Minibinder edits against a Verrucomicrobiota PIN domain nuclease

The target is a PIN domain nuclease from a Verrucomicrobiota bacterium.

Target sequence: MATTRARRVGMTGLLDTNVALYLLGGRLAARLPTGSYGVSVITEMELLAWPSLTTEEEKKVRQFLGQLVICELTPTIRARAVQLRREQHLKLPDAVVCATAMEFGVELWTNDTTLAKVPGLACRAVNLLA

Starting minibinder sequence: MTAEEFLRRYVERQARRTGLSPEEVRAFGPQVVAVDGDLFALYEPDFGALIIGADEDDPEFDPPADALAMADTPEEARRAFEEWLRRRAAQ

In silico complex, binder last:
């Protein structure tokens, strides 16, 4: 039951690694709707482990991640990711990202049309600047 | 609380979350663009992010998680905040 004054705003959507990269690079044509966005710990690791990341680029990545919900790899998410990998033939990172979005009940922001076909997963594509 | 005090607390919080120094966080240029009651709208221009937070001393407020939106200007960020307020009030 919600309080009479206020409640926490739920997460609006989960970004996959490529959409997160587009945001970092200023590549999105339209702004995201105002809300709370997250990434999987897989995306966090992929961004911080980017090859040849300079010190200044790492600061930008850290500040960017600091503005997001970092979604942990819980036992429930792990179990769903294993199932998705088996049933949908997804690479393990994709399976974790999809499972995370499904467990949070949010859209996955992705331009990957393969992920858009996963049953039970709501996806939203982004438009990029030319 | 004042916009200046909110910004200072935001910078310190981000420094703790990110491992950056407060000076490094400030260099991204965060600024408060609107205040409504105990809510503050902060715009970070490097990513075009709108962040909405509350006075942390309000024990009954469950502040929103950090928001990330692309706003090209502080004025656009302020309008996005006003829209967010309208949606929240309708709940």
């Amino acid at each position: 039951m919600a309080t009479t004054r206020a409640r926490r705003v739920g997460m609006t959507g989960l970004l996959d690694t490529n959409v997160a990269l587009y945001l970092l690079g200023g590549r999105l044509a339209a702004r995201l709707p105002t809300g709370s966005y997250g990434v999987s710990v897989i995306t966090e690791m992929e961004l911080l482990a980017w090859p040849s990341l300079t010190t200044e680029e790492e600061k930008k990545v850290r500040q960017f991640l600091g503005q997001l919900v970092i979604c942990e790899l819980t036992p429930t998410i792990r179990a769903r990711a294993v199932q998705l990998r088996r049933e949908q033939h997804l690479k393990l990172p994709d399976a974790v990202v999809c499972a995370t979005a499904m467990e949070f009940g949010v859209e996955l922001w992705t331009n990957d049309t393969t992920l858009a076909k996963v049953p039970g997963l709501a996806c939203r594509a982004v438009n990029l600047l030319a | 609380m004042t916009a200046e005090e909110f910004l200072r607390r935001y910078v310190e919080r981000q420094a703790r979350r990110t491992g950056l120094s407060p000076e490094e966080v400030r260099a991204f240029g965060p600024q408060v663009v609107a205040v409504d009651g105990d809510l503050f709208a902060l715009y970070e221009p490097d990513f075009g992010a709108l962040i909405i937070g509350a006075d942390e001393d309000d024990p009954e407020f469950d502040p929103p998680a950090d928001a990330l939106a692309m706003a090209d200007t502080p004025e656009e960020a302020r309008r996005a905040f006003e829209e967010w307020l309208r949606r929240r009030a309708a709940q």

Every structure and binding outcome here comes from prediction, and none has been measured.

Round 1 makes the edit A67Y in the binder's fourth strand, where alanine rests against target G35. The variant is expected to bind about as well as the parent sequence and is not kept. Tyrosine reaches target T34 as well as G35, but extra contact with this loop apparently adds little.

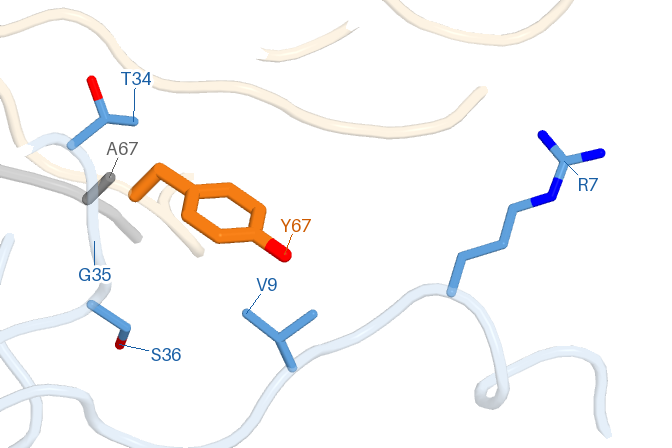
A67Y near target T34, G35 and S36, with the old side chain gray, the new one orange and target residues blue. Throughout, dashed lines are the polar contacts of just the one model drawn; the text counts only contacts that most of the models share.

Round 2 combines F28Y+E44Y. Binder F28, in the second helix, lies against K59, K60 and Q63 of a target helix, while E44, in the second strand, only grazes target Q63 and Q67. The result is expected to be a weaker binder and is dropped. It cannot be placed reliably on the target, so its contacts are unknown. A more polar side chain at 28 may fit poorly, but E44Y could equally be responsible.

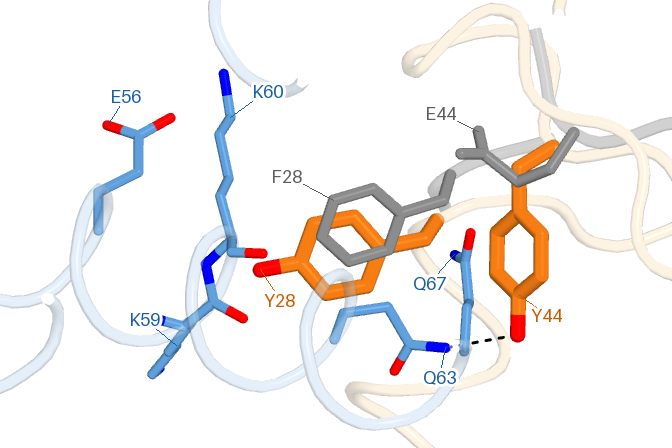
F28Y+E44Y with target K59, K60, Q63 and Q67.

Round 3 tries F61D+L68I. Binder F61, in a loop, touches target A6, and binder L68, in the fourth strand, forms a backbone-to-backbone hydrogen bond with target G35. Expected binding is essentially unchanged, so the parent sequence stays. D61 makes no lasting contact, while I68 keeps the backbone bond and meets target Q67. Binder Y10 also gains a hydrogen bond to target Q63. These changes may be minor or may cancel.

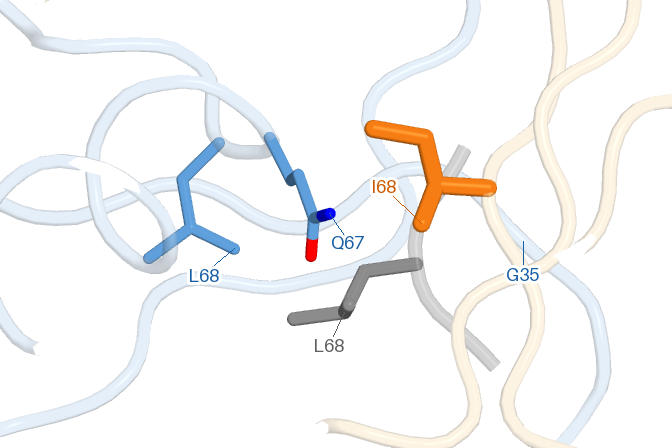
L68I near target G35, Q67 and L68, with the old binder overlaid on the new pose.

In round 4, D58Y replaces a binder loop aspartate that forms a salt bridge with target R5. This is expected to be neither a stronger nor a weaker binder, and the edit is set aside. The pose shifts, tyrosine finds no consistent partner, and binder Y10 hydrogen-bonds to target Q63. The salt bridge seems dispensable, as exposed charge pairs often are.

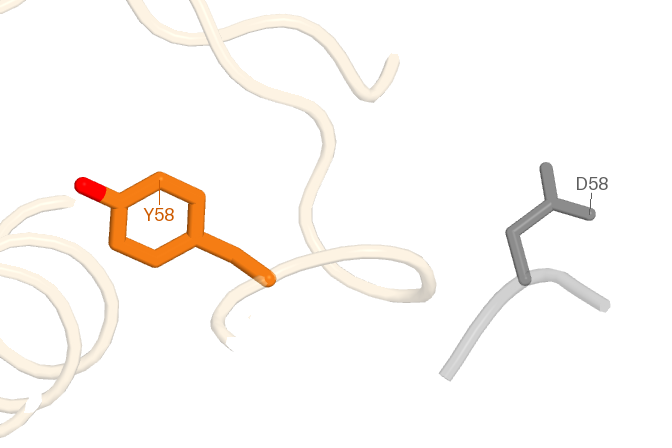
D58Y with the old binder overlaid on the new pose and no target residue near enough to draw.

Round 5 pairs R17K+L68W. Binder R17, in the first helix, hydrogen-bonds to the backbone of target G66 and L68, and binder L68 has its backbone bond to target G35. The pair is expected to make a much stronger binder and becomes the parent sequence. K17 keeps the arginine's bonds and leans on G66. W68 retains the backbone bond, settles against target L23, Y37 and Q67, and hydrogen-bonds to Q67. Binder F47 trades target K60 and Q63 for L23, and binder E56 gains a salt bridge to target R7. The large indole ring plausibly fills a partly hydrophobic site that leucine cannot span, though this round does not separate the edits.

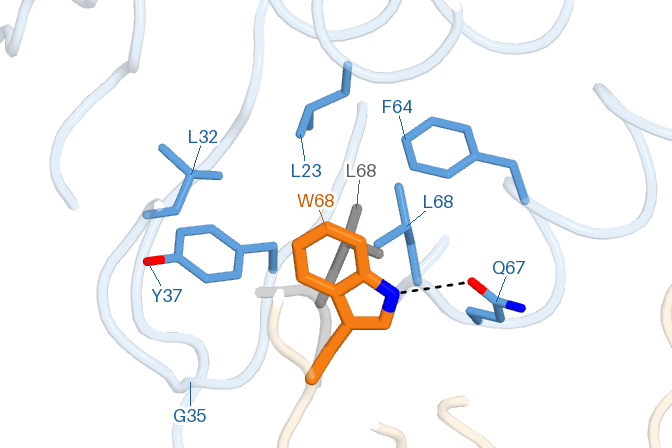
L68W among target L23, G35, Y37, F64 and Q67.

Round 6 tests F28Q+D72N. Binder F28 sits against target K59, K60 and Q63, and D72, in a binder loop, forms a salt bridge with target R31. A much weaker binder is expected, and both edits are discarded. The prediction gives no dependable pose. As in round 2, position 28 becomes more polar, which suggests that phenylalanine suits the hydrocarbon stems of the target lysines. The lost charge at 72 could also explain the decline.

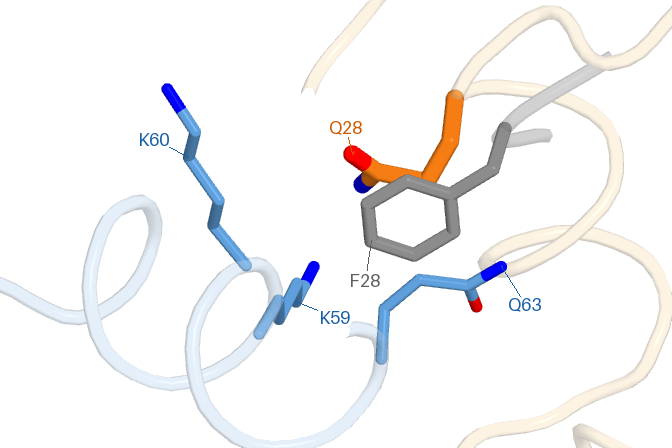
F28Q beside target K59, K60 and Q63.

Round 7 makes A69G, removing a methyl group in the binder's fourth strand that contacts target T34. The variant is expected to be a stronger binder and takes over as the parent sequence. Glycine hardly reaches T34, but neighboring W68 now touches target L68, and binder Q14 gains a hydrogen bond to the backbone of target Q63. The salt bridge from binder E56 to target R7 disappears. A smaller, more flexible residue may let the strand seat its tryptophan better.

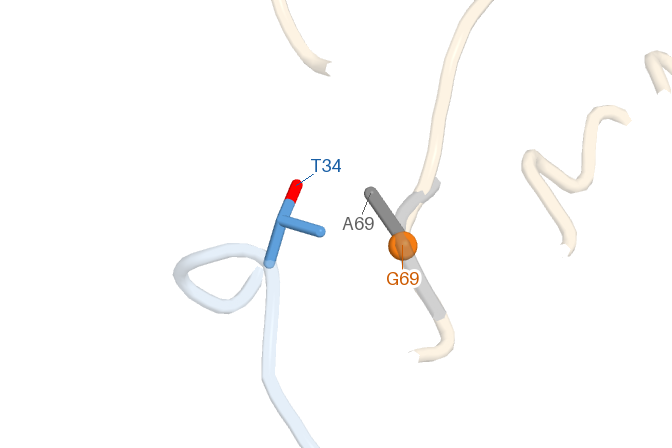
A69G next to target T34.

In round 8, E56D shortens a binder loop residue that just brushes target T4. No real change in binding is expected, and the parent sequence stands. D56 lies against target R5 and forms a salt bridge with it, and binder M70 picks up target L32, while binder D38 loses a salt bridge to target R7. One exposed charge pair seems to substitute for another.

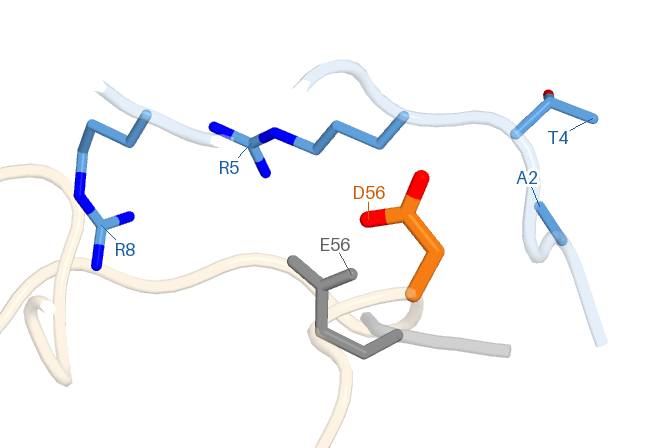
D56 from the E56D edit near target T4, R5 and R8.

Round 9 tries P63Q at a binder loop proline in marginal contact with target R8. The variant is expected to bind much like the parent sequence and is not adopted. Glutamine makes fuller contact with R8, while binder F47 loses target L23. Any benefit is apparently small or offset.

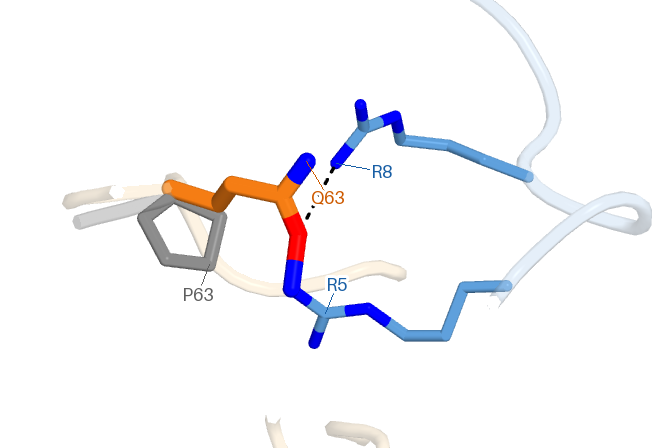
P63Q near target R5 and R8.

Round 10 combines P64S+A67L. Binder P64, in a loop, rests on target V69, and A67 on target G35. This is expected to be a weaker binder, so neither edit is kept. S64 gives up V69 and only skims target L68, while L67 touches target G35 and S36. Binder Y10 and R87 lose hydrogen bonds to target Q63 and the T34 backbone, respectively, and F47 and M70 shift their contacts. Since position 67 tolerates tyrosine, losing proline's rigidity and nonpolar contact is the likelier cause, though neither edit is tested alone.

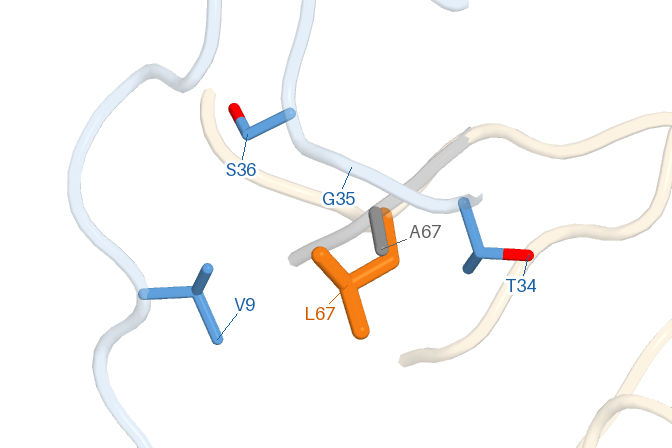
A67L beside target T34, G35 and S36.

Round 11 makes the reversion W68L. The binder's tryptophan contacts target L23, Y37, F64, Q67 and L68, with hydrogen bonds to Q67 and the G35 backbone. With leucine, the design is expected to be a weaker binder, and W68 stays. Leucine preserves only the backbone bond and a contact with Q67, and binder Q14 loses its bond to the target Q63 backbone. This single edit shows that tryptophan contributes in its own right, probably by covering hydrophobic surface beyond leucine's reach.

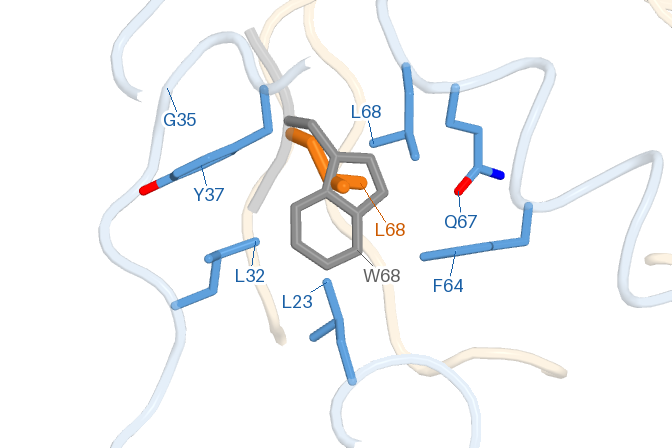
W68L among target L23, Y37, F64, Q67 and L68.

In round 12, D38E lengthens the binder loop residue that forms a salt bridge with target R7. Expected binding stays about level, and the edit is not carried forward. Glutamate keeps the charge but holds no stable contact, which suggests that this bridge contributes little.

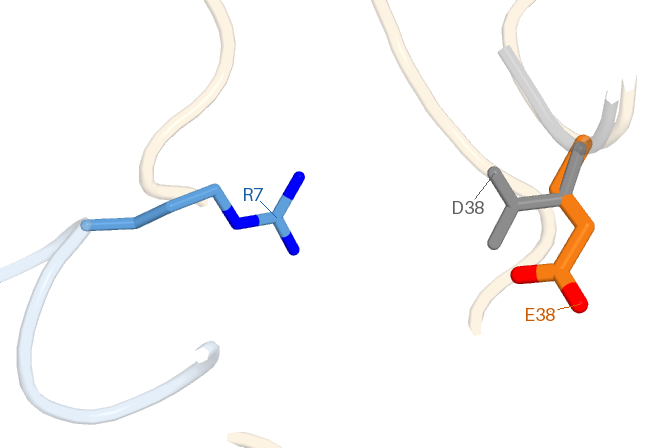
D38E near target R7.

Round 13 pairs Y10W+E56K. Binder Y10, in the first helix, hydrogen-bonds to target Q63, and binder E56 lightly touches target T4. The variant is expected to be a comparable binder, leaving the parent sequence in place. W10 only grazes Q63, K56 has no regular partner, and binder D38 loses its bridge to target R7. Binder Q14 now lies against Q63, perhaps compensating for the missing tyrosine bond.

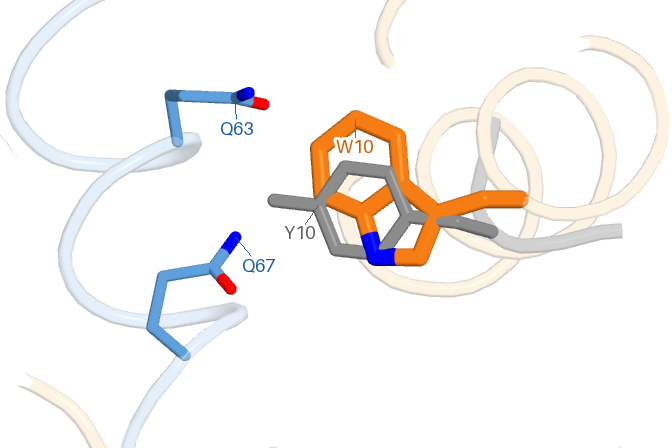
Y10W near target Q63 and Q67.

Round 14 tests L50F+A67G. Binder L50, in the third strand, is at the edge of contact with target T34, and A67 touches target G35. The combination is expected to be a weaker binder and is dropped. F50 presses against T34, while G67 nearly loses G35. Binder Q14, D38 and F47 lose their links to the target's Q63 backbone, R7 and L23, respectively. Phenylalanine may crowd the target loop, or a second glycine near W68 may loosen the strand too much.

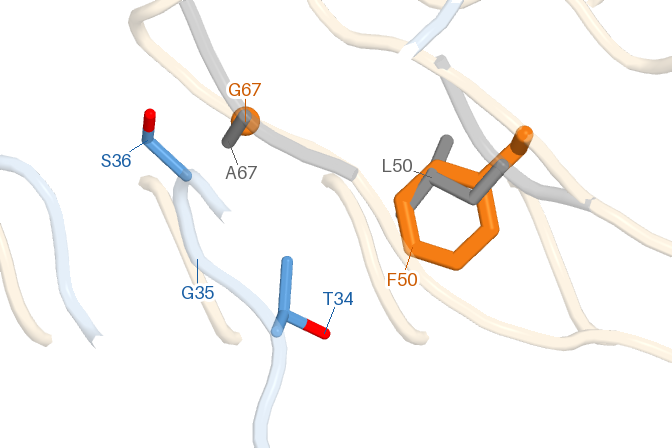
L50F+A67G along target T34, G35 and S36.

Round 15 makes E24P in the binder's second helix, where glutamate lies along target K59 and forms a salt bridge with it. A weaker binder is expected, so E24 is retained. Proline scarcely meets K59, binder L20 loses target Q63, and binder D38 loses target R7. The missing charge pair may be responsible, though proline could also disturb the helix that carries F28.

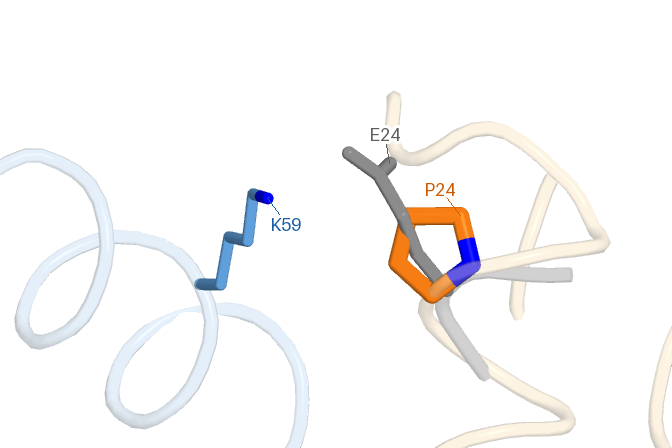
E24P beside target K59.

Round 16 combines D38L+M70F. Binder D38 forms a salt bridge with target R7, and M70, in the fourth strand, nestles against target L23, L28 and R31. The variant is expected to be a much weaker binder and is discarded. L38 makes no persistent contact, F70 keeps L23 and R31 but loses L28, and binder Q14 loses its bond to the target Q63 backbone. Because the D38 bridge is expendable in round 12, suspicion falls on a rigid ring replacing flexible methionine, although leucine at 38 could carry its own cost.

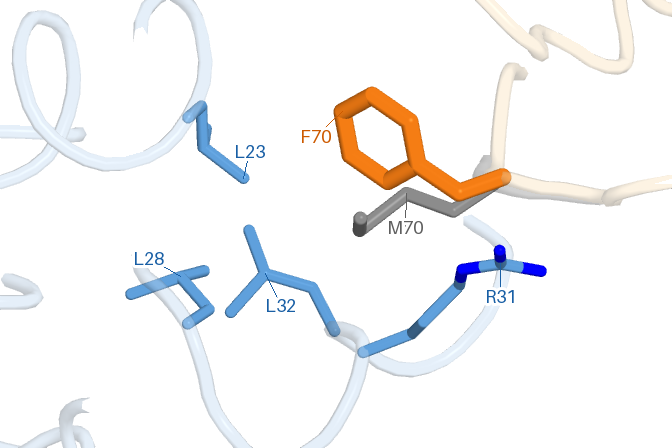
M70F among target L23, L28, R31 and L32.

The best design overall carries R17K+L68W+A69G. It has a confidently predicted interface and is expected to be a much stronger binder than the starting design.

Final sequence: MTAEEFLRRYVERQARKTGLSPEEVRAFGPQVVAVDGDLFALYEPDFGALIIGADEDDPEFDPPADAWGMADTPEEARRAFEEWLRRRAAQ

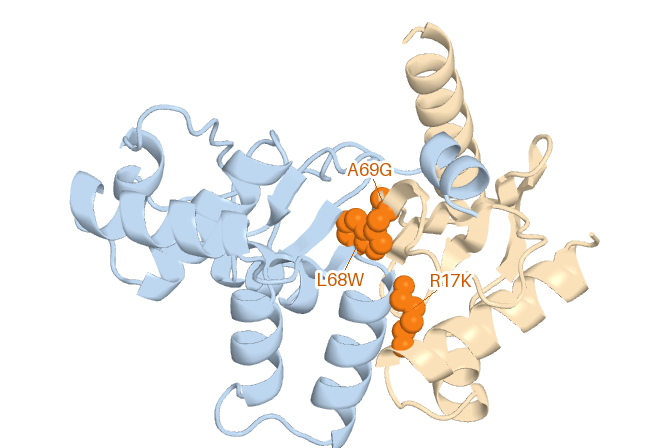
The final complex, with the target pale blue, the binder pale orange and the side chains that differ from the start as orange spheres.

Against this target, the predictions favor a binder strand that hydrogen-bonds to the backbone of target G35 and places a tryptophan, at binder position 68, against target L23, Y37, F64 and Q67. Glycine is preferred to alanine at binder 69. On evidence from paired edits only, they also favor flexible methionine at 70, proline at 64, and phenylalanine at 28 against the target helix bearing K59, K60 and Q63. Binder E24 complements target K59, and K17 bonds to the backbone of target G66, though any advantage over arginine is untested.

The predictions argue against shrinking binder W68 or putting proline at 24, and less directly against polar residues at 28, a ring at 70, or L50F+A67G. Gaining or losing contacts with target R5, R7 and R8 generally makes little expected difference, so the hydrophobic site around target L23 and the neighboring helix deserve priority.